User: The target is an Arc family DNA-binding protein from Acinetobacter: MTNTNDGEPISPQYSLRLPIELREKLTNAAKNNSHSLNKEIITRLEQSLILEKCPECVKYLQTVKNHEKIFEEQYKMFEELNKRDTE

The starting design is a 65-residue minibinder: QSAAEEEESERARRIKLEIAELAIERKAETYRERGREQGYSPRGARVLEAMIERHARILREAAGQ

Here is the predicted structure of the unmutated complex.
Amino acid sequence: MTNTNDGEPISPQYSLRLPIELREKLTNAAKNNSHSLNKEIITRLEQSLILEKCPECVKYLQTVKNHEKIFEEQYKMFEELNKRDTE
Amino acid sequence: QSAAEEEESERARRIKLEIAELAIERKAETYRERGREQGYSPRGARVLEAMIERHARILREAAGQ
Repeated sequence: MTNTNDGEPISPQYSLRLPIELREKLTNAAKNNSHSLNKEIITRLEQSLILEKCPECVKYLQTVKNHEKIFEEQYKMFEELNKRDTE
Repeated sequence: QSAAEEEESERARRIKLEIAELAIERKAETYRERGREQGYSPRGARVLEAMIERHARILREAAGQ
């Protein structure tokens, strides 16, 4: 794989040891979101920092999560219908 | 209602909208990529885009409340 960040500073790396159960939960979450583990962790940390500034955003994040679950269910139905169209 | 409470409420609304735009963009990217892998018909692609757009509308509206 070629590096696409030509001329751009590379983010510093940090080694993180995760308890095994936490790593498994995050790995499963990353798979459900079609993300790498790294992206899943970064996303969750960014949201945590946002919540420091906006505690009432907790309910909104719950709303987002609930709707994403509904969307995934709708997508599965759409996927099934699209399969029938190709037959 | 005090001016400080109105300012805090407007700030919270702006932060929620930032959350919404990030969530919308990530969801759209994810499902469009899945669609390319599946090879949807033009009708299927239109339906997927409509679903994504509806999702975005709901998240933005909820952020304004």

How does it sit?

Model: Its two helices lie along the target's helical surface. Helix 1 runs from target Cys54 and Tyr60 toward Tyr75, the connecting loop meets Phe78, and helix 2 returns past Phe71 and His67. All structures and binding outcomes here are computed, not measured.

User: Binder Gly35 grazes target Tyr75. What is G35A likely to do to binding?

Model: Likely nothing, so the starting design stays. Alanine also only brushes the ring, and its methyl apparently adds little.

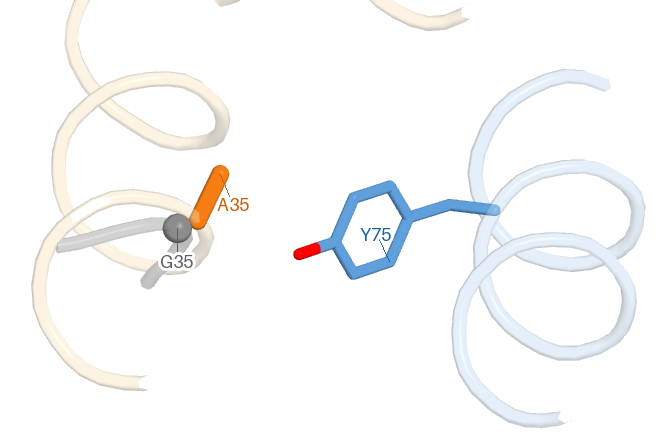
G35A beside target Tyr75, with the old side chain gray, the new orange and target residues blue. In every panel, a dashed line is a polar contact in that particular model; some don't hold up in repeat predictions, and the text doesn't count them.

User: The next trial combines R11K, R34M, Y40P and M51Y. The old residues hydrogen-bond to the target's Lys53 backbone, pair with Glu72, and pack around Tyr75 and Phe78. How should the variant rank?

Model: Far below the starting design, with no reliable pose predicted. Losing a salt bridge and an aromatic ring while enlarging position 51 could all contribute.

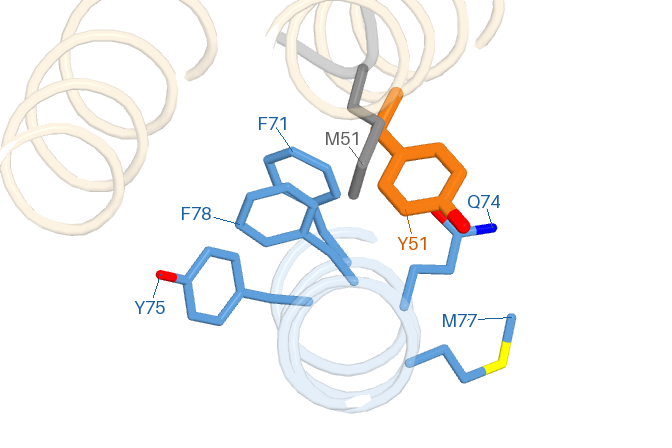
M51Y with target Phe71, Gln74, Tyr75, Met77 and Phe78.

User: Consider R34K, I52R, L59V and A63P, whose original side chains meet target Glu72, Phe71, Val64 and Tyr60, respectively. Enhancing or reducing?

Model: Expected to reduce affinity greatly. Binder Lys34 loses arginine's polar bonds, Arg52 and Pro63 hardly reach their partners, and Val59 keeps its backbone hydrogen bond but leaves target Val64. Proline may also disturb helix 2.

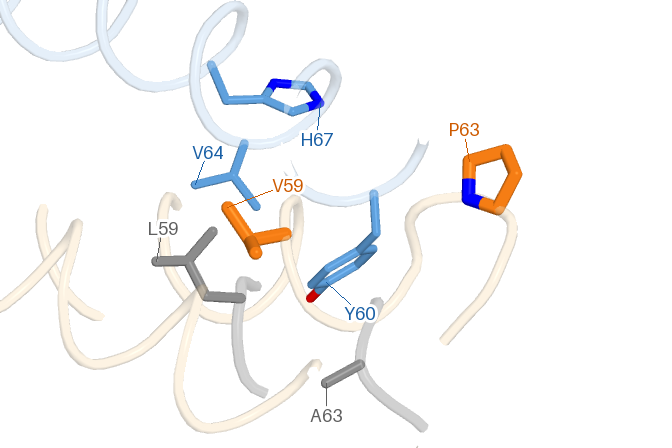
L59V and A63P with target Tyr60, Val64 and His67.

User: Binder Lys27 rests on target Glu68, Gln38 hydrogen-bonds to Glu79, and Tyr40 to Tyr75. Do K27M, Q38L and Y40W gain affinity?

Model: No, predicted affinity is unchanged, and they are dropped. Methionine reaches target Phe71, leucine lies against Glu79, and tryptophan spans Tyr75, Phe78, Glu79 and Asn82. Packing may offset the lost hydrogen bonds.

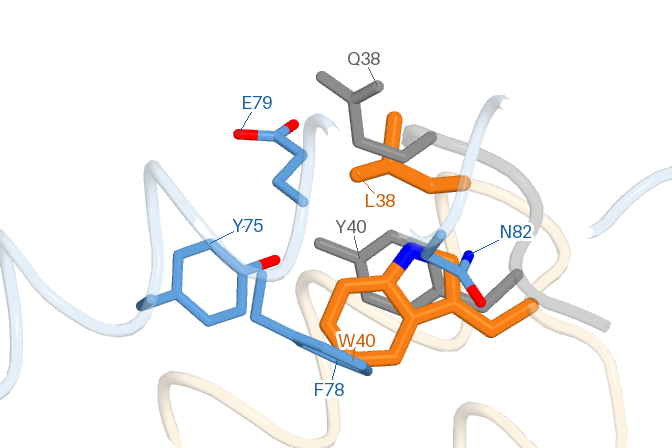
Y40W and Q38L with target Tyr75, Phe78, Glu79 and Asn82.

User: Binder Ile15 sits on target Cys54 and Cys57, Ala23 skims Val64 and Glu68, and Leu48 meets Tyr75 and Phe78. Rate I15V, A23K and L48F together.

Model: Positive, most likely, making this the best design so far. Valine adds target Ile50 and Lys53, while phenylalanine keeps leucine's partners. The new lysine hydrogen-bonds to target Gln47, packs against Val64 and pairs with Glu68. Better fit or charge pairing could help, but no substitution is isolated.

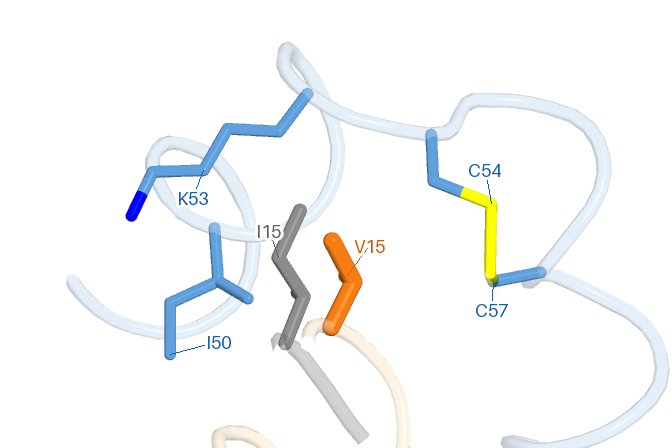
I15V with target Ile50, Lys53, Cys54 and Cys57.

User: Binder Ala12 grazes the target's Cys54 and Cys57, Thr30 touches Ser34, and Phe48 lies on Tyr75 and Phe78. Do A12M, T30F and F48Y destabilize the association?

Model: Yes, it is predicted to become less stable. Methionine packs against target Cys54 and Glu56, and the other two keep their partners, but binder Ile19 loses target Leu61. The extra bulk may unsettle neighboring packing.

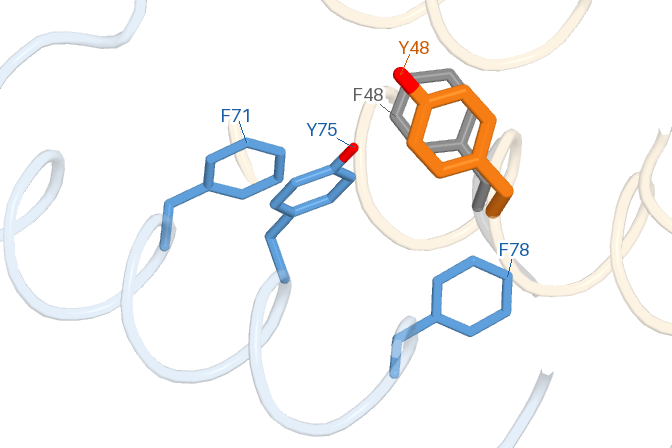
F48Y with target Phe71, Tyr75 and Phe78.

User: What are A12K, E18W and L22F likely to do? Binder Ala12 has little contact, Glu18 pairs with target Lys53, and Leu22 touches Glu46 and Gln47.

Model: Likely nothing to binding, so they are left out. Lysine meets target Glu56, tryptophan rests on Ile50 without the salt bridge, and phenylalanine keeps only Glu46. Larger side chains seem to buy little here.

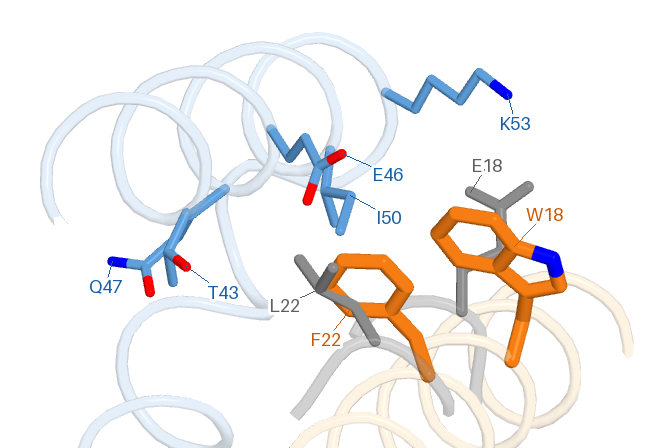
L22F and E18W with target Thr43, Glu46, Gln47, Ile50 and Lys53.

User: Binder Arg11 and Ala20 brush target Lys53 and Tyr60, while Glu29 and Arg43 pair with target Lys39 and Asp85. Where does R11I, A20G, E29N and R43E rank?

Model: Far below the best design so far, and the predicted pose is unreliable. Plausibly, both salt bridges go, Glu43 repels target Asp85, and glycine loosens helix 1.

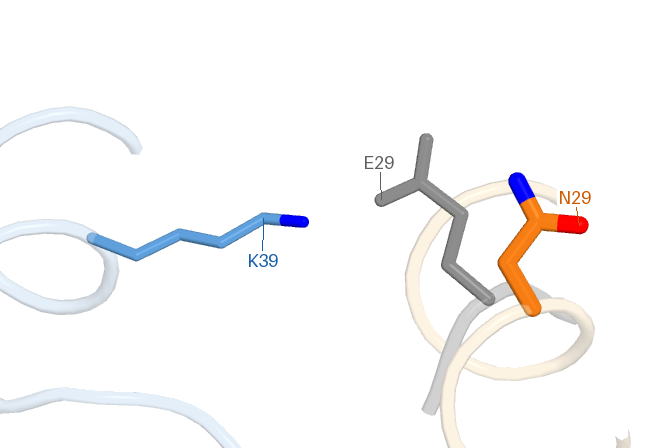
E29N with target Lys39.

User: Binder Ala20 and Ala63 flank target Tyr60, Arg34 hydrogen-bonds to Ser34, and Met51 nestles among Phe71, Tyr75 and Phe78. Are A20Y, R34I, M51E and A63Q enhancing or reducing?

Model: Expected to be strongly reducing, with no dependable pose. A carboxylate among aromatic rings is a plausible cost, though the other substitutions may share the blame.

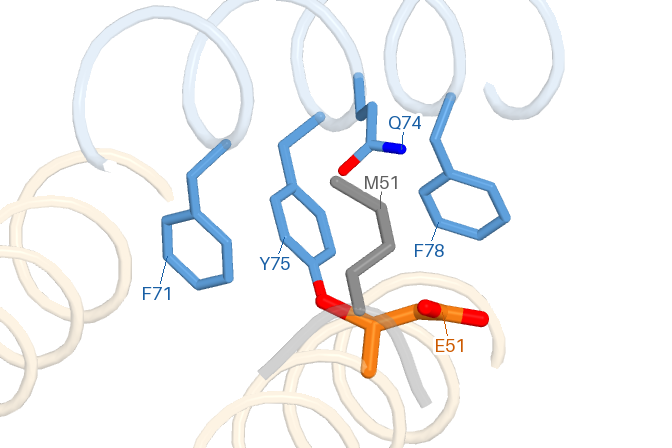
M51E with target Phe71, Gln74, Tyr75 and Phe78.

User: Binder Lys16 lies on target Cys57 and Tyr60, Tyr40 and Phe48 on Tyr75 and Phe78, and Ile58 on His67. Do K16R, Y40F, F48L and I58A gain affinity?

Model: Yes, predicted affinity improves, and all are carried forward. Arginine keeps lysine's partners. Binder Phe40 gives up the hydrogen bond to target Tyr75 but adds packing on Asn82, Leu48 retains only Tyr75, and Ala58 nearly lets go of His67. The contacts don't clearly explain the gain.

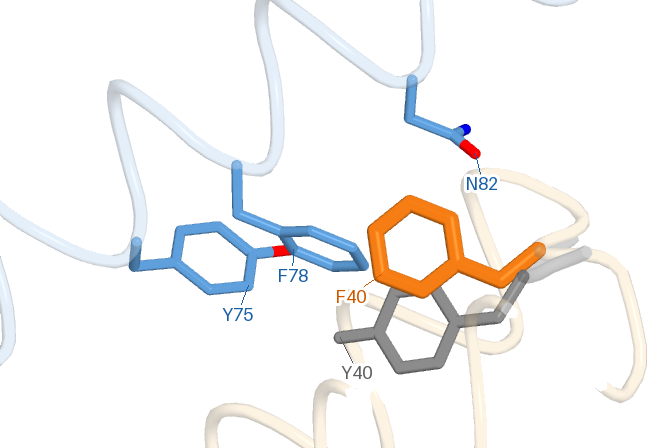
Y40F with target Tyr75, Phe78 and Asn82.

User: Binder Arg26 hydrogen-bonds to target Thr43 and pairs with Glu46. How would you rate R26N?

Model: Null, most likely, so arginine stays. Asparagine loses the salt bridge but hydrogen-bonds to target Thr43 and the Lys39 backbone, which may compensate.

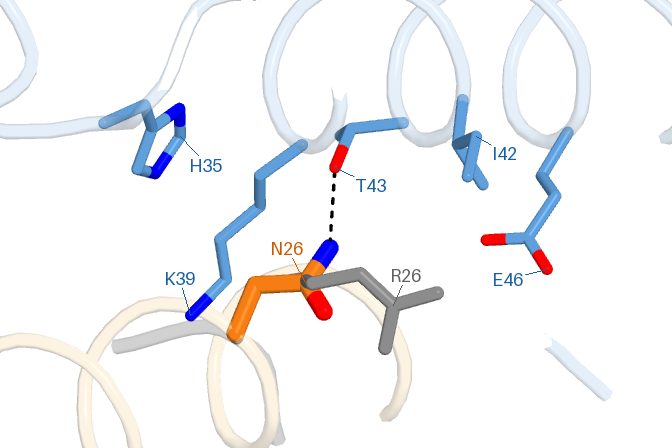
R26N with target His35, Lys39, Ile42, Thr43 and Glu46.

User: Binder Arg16 covers target Cys57 and Tyr60, Lys23 pairs with Glu68, and Arg26 with Glu46. Do R16H, K23R and R26T destabilize the association?

Model: Yes, it is predicted to be much less stable, and the pose shifts. Histidine adds target Ile50 and Leu61, and Arg23 keeps the salt bridge, but threonine only grazes Asn33. Binder Val15 leaves target Lys53 and Cys54, suggesting helix 1 is poorly seated.

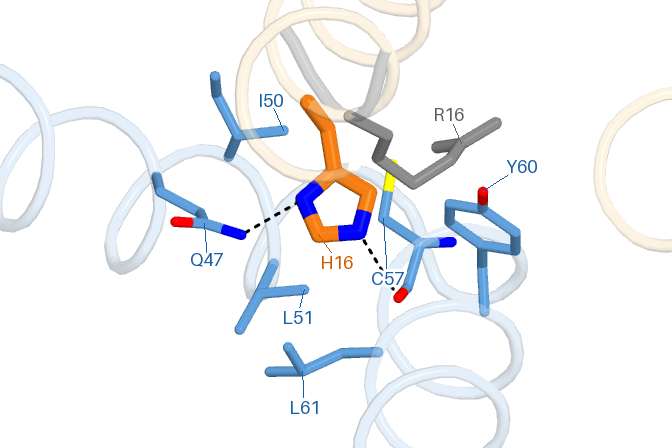
R16H with target Gln47, Ile50, Leu51, Cys57, Tyr60 and Leu61, the old binder overlaid on the new pose.

User: Binder Ile19 packs against target Ile50, Leu51 and Tyr60. What is I19L likely to do to binding?

Model: Likely enhance it, giving a new best design so far. Leucine keeps target Ile50 and Tyr60, trading Leu51 for Gln47 and Leu61. Branching farther from the backbone probably suits this largely hydrophobic patch.

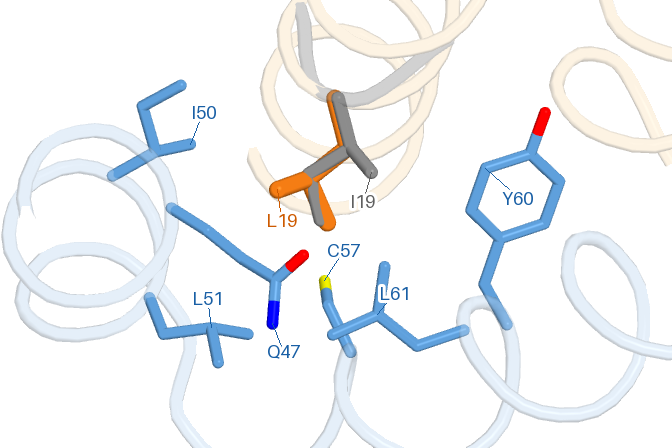
I19L with target Gln47, Ile50, Leu51, Cys57, Tyr60 and Leu61.

User: Binder Leu48 touches target Tyr75. How should L48I rank?

Model: Level with the best design so far in predicted binding, so leucine remains. Isoleucine adds target Phe78 while binder Met51 loses it, perhaps an even exchange.

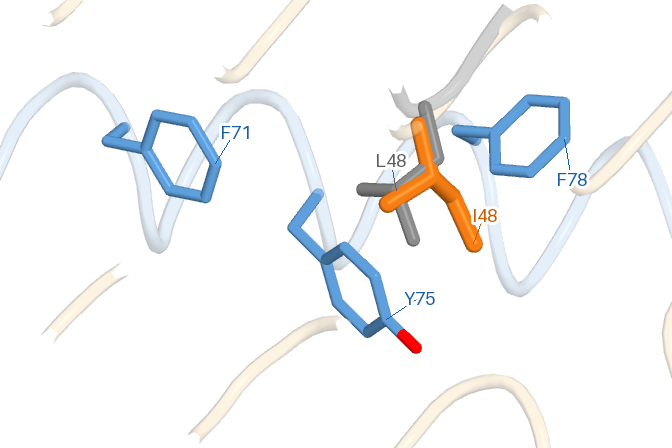
L48I with target Phe71, Tyr75 and Phe78.

User: Binder Arg26 and Glu29 pair with target Glu46 and Lys39, Gln38 hydrogen-bonds to Glu79, and Gly64 has no steady partner. Are R26N, E29D, Q38E and G64A enhancing or reducing?

Model: Expected to be neither, and none is kept. Asparagine hydrogen-bonds to target His35 and Thr43, aspartate preserves the salt bridge, and alanine stays free. Binder Glu38 puts like charge beside target Glu79, apparently tolerably in this combination.

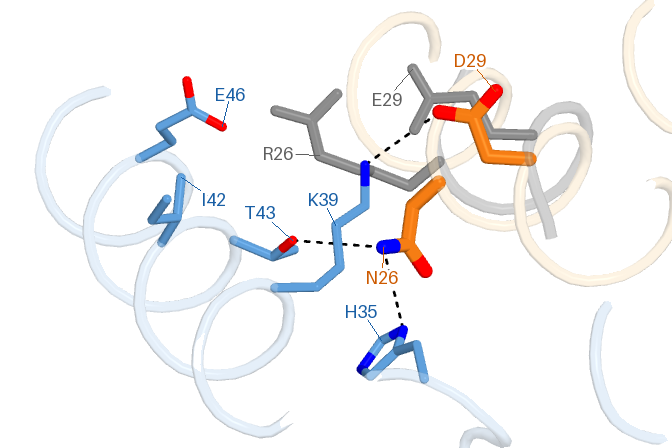
R26N and E29D with target His35, Lys39, Ile42, Thr43 and Glu46.

User: Binder Lys23 rests on target Val64 and pairs with Glu68. Is K23A a gain-of-affinity substitution?

Model: No, predicted affinity is about the same, and lysine stays. Alanine scarcely reaches either partner, so that salt bridge seems dispensable in this design.

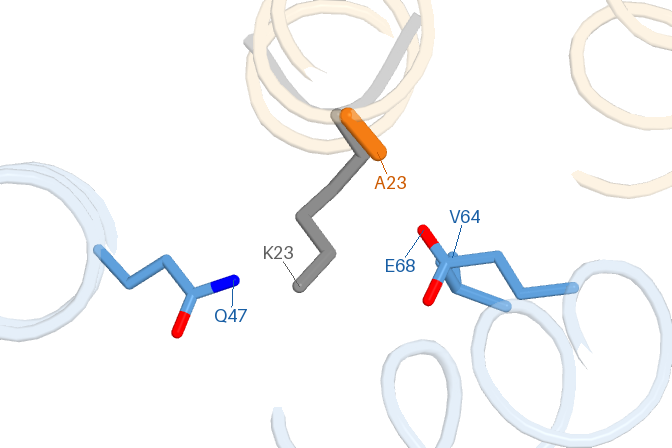
K23A with target Gln47, Val64 and Glu68.

User: Rate R11A, L22I, R26M and L48N. The old residues respectively graze target Lys53, pack around Gln47, bond to Thr43 and Glu46, and touch Tyr75.

Model: Negative, most likely. Alanine has no steady contact, isoleucine loses target Gln47, and methionine only skims Thr43. Asparagine hydrogen-bonds to target Tyr75, but binder Phe40 leaves that ring. Lost polar bonds at 26 or disturbed aromatic packing could be responsible.

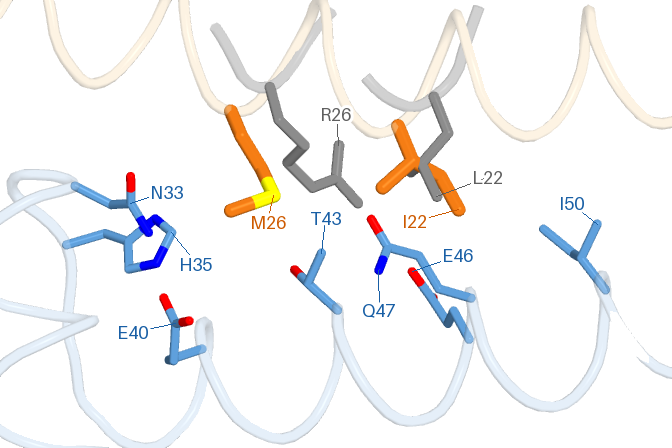
L22I and R26M with target Asn33, His35, Glu40, Thr43, Glu46, Gln47 and Ile50.

User: Binder Arg11 brushes target Lys53, Leu22 packs on Glu46, Gln47 and Ile50, and Arg34 bonds to Ser34, Glu72 and Glu79. Do R11L, L22R and R34W destabilize the association?

Model: Yes, it is predicted to become far less stable. Leucine still only brushes target Lys53, and Arg22 trades packing for a salt bridge with Glu46. Tryptophan moves onto target Phe78 and Glu79, abandoning arginine's polar network, a likely contributor.

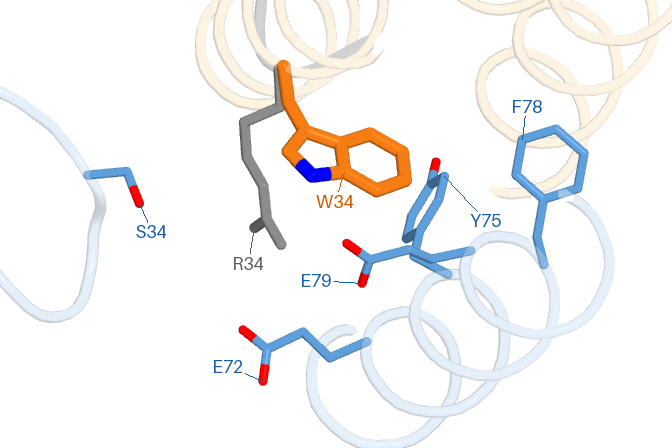
R34W with target Ser34, Glu72, Tyr75, Phe78 and Glu79.

User: Which design is best overall?

Model: The one carrying I15V, K16R, I19L, A23K, Y40F and I58A. It has a confidently modelled interface and is predicted to bind far better than the starting design: QSAAEEEESERARRVRLELAELKIERKAETYRERGREQGFSPRGARVLEAMIERHARALREAAGQ

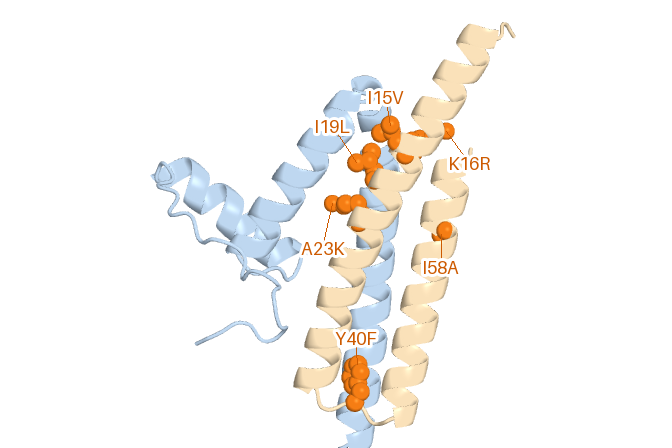
The final complex, with the target pale blue, the binder pale orange and side chains that differ from the start as orange spheres.

User: What does this target want from a binder?

Model: The predictions favor hydrophobic packing on two patches. Around target Ile50, Cys57, Tyr60 and Leu61, they favor binder Val15, Arg16 and Leu19, with leucine the only improvement seen in isolation. Around target Phe71, Tyr75 and Phe78, they favor an aromatic ring at binder position 40, a nonpolar residue at 48, and Met51. Binder Tyr31, Ile52, His55 and Leu59 extend the packing, though none is varied alone.

Among polar contacts, they favor binder Arg34 facing target Ser34, Glu72 and Glu79. Every trial replacing it fares far worse, although always with other substitutions. Binder position 26 seems to need a hydrogen bond to target Thr43, from arginine or asparagine, and an acid at 29 suits target Lys39. Position 23 is more forgiving.

On the evidence of combined substitutions, the predictions discourage charge at binder positions 51 and 52, proline at 40 or 63, and stripping away several salt bridges at once.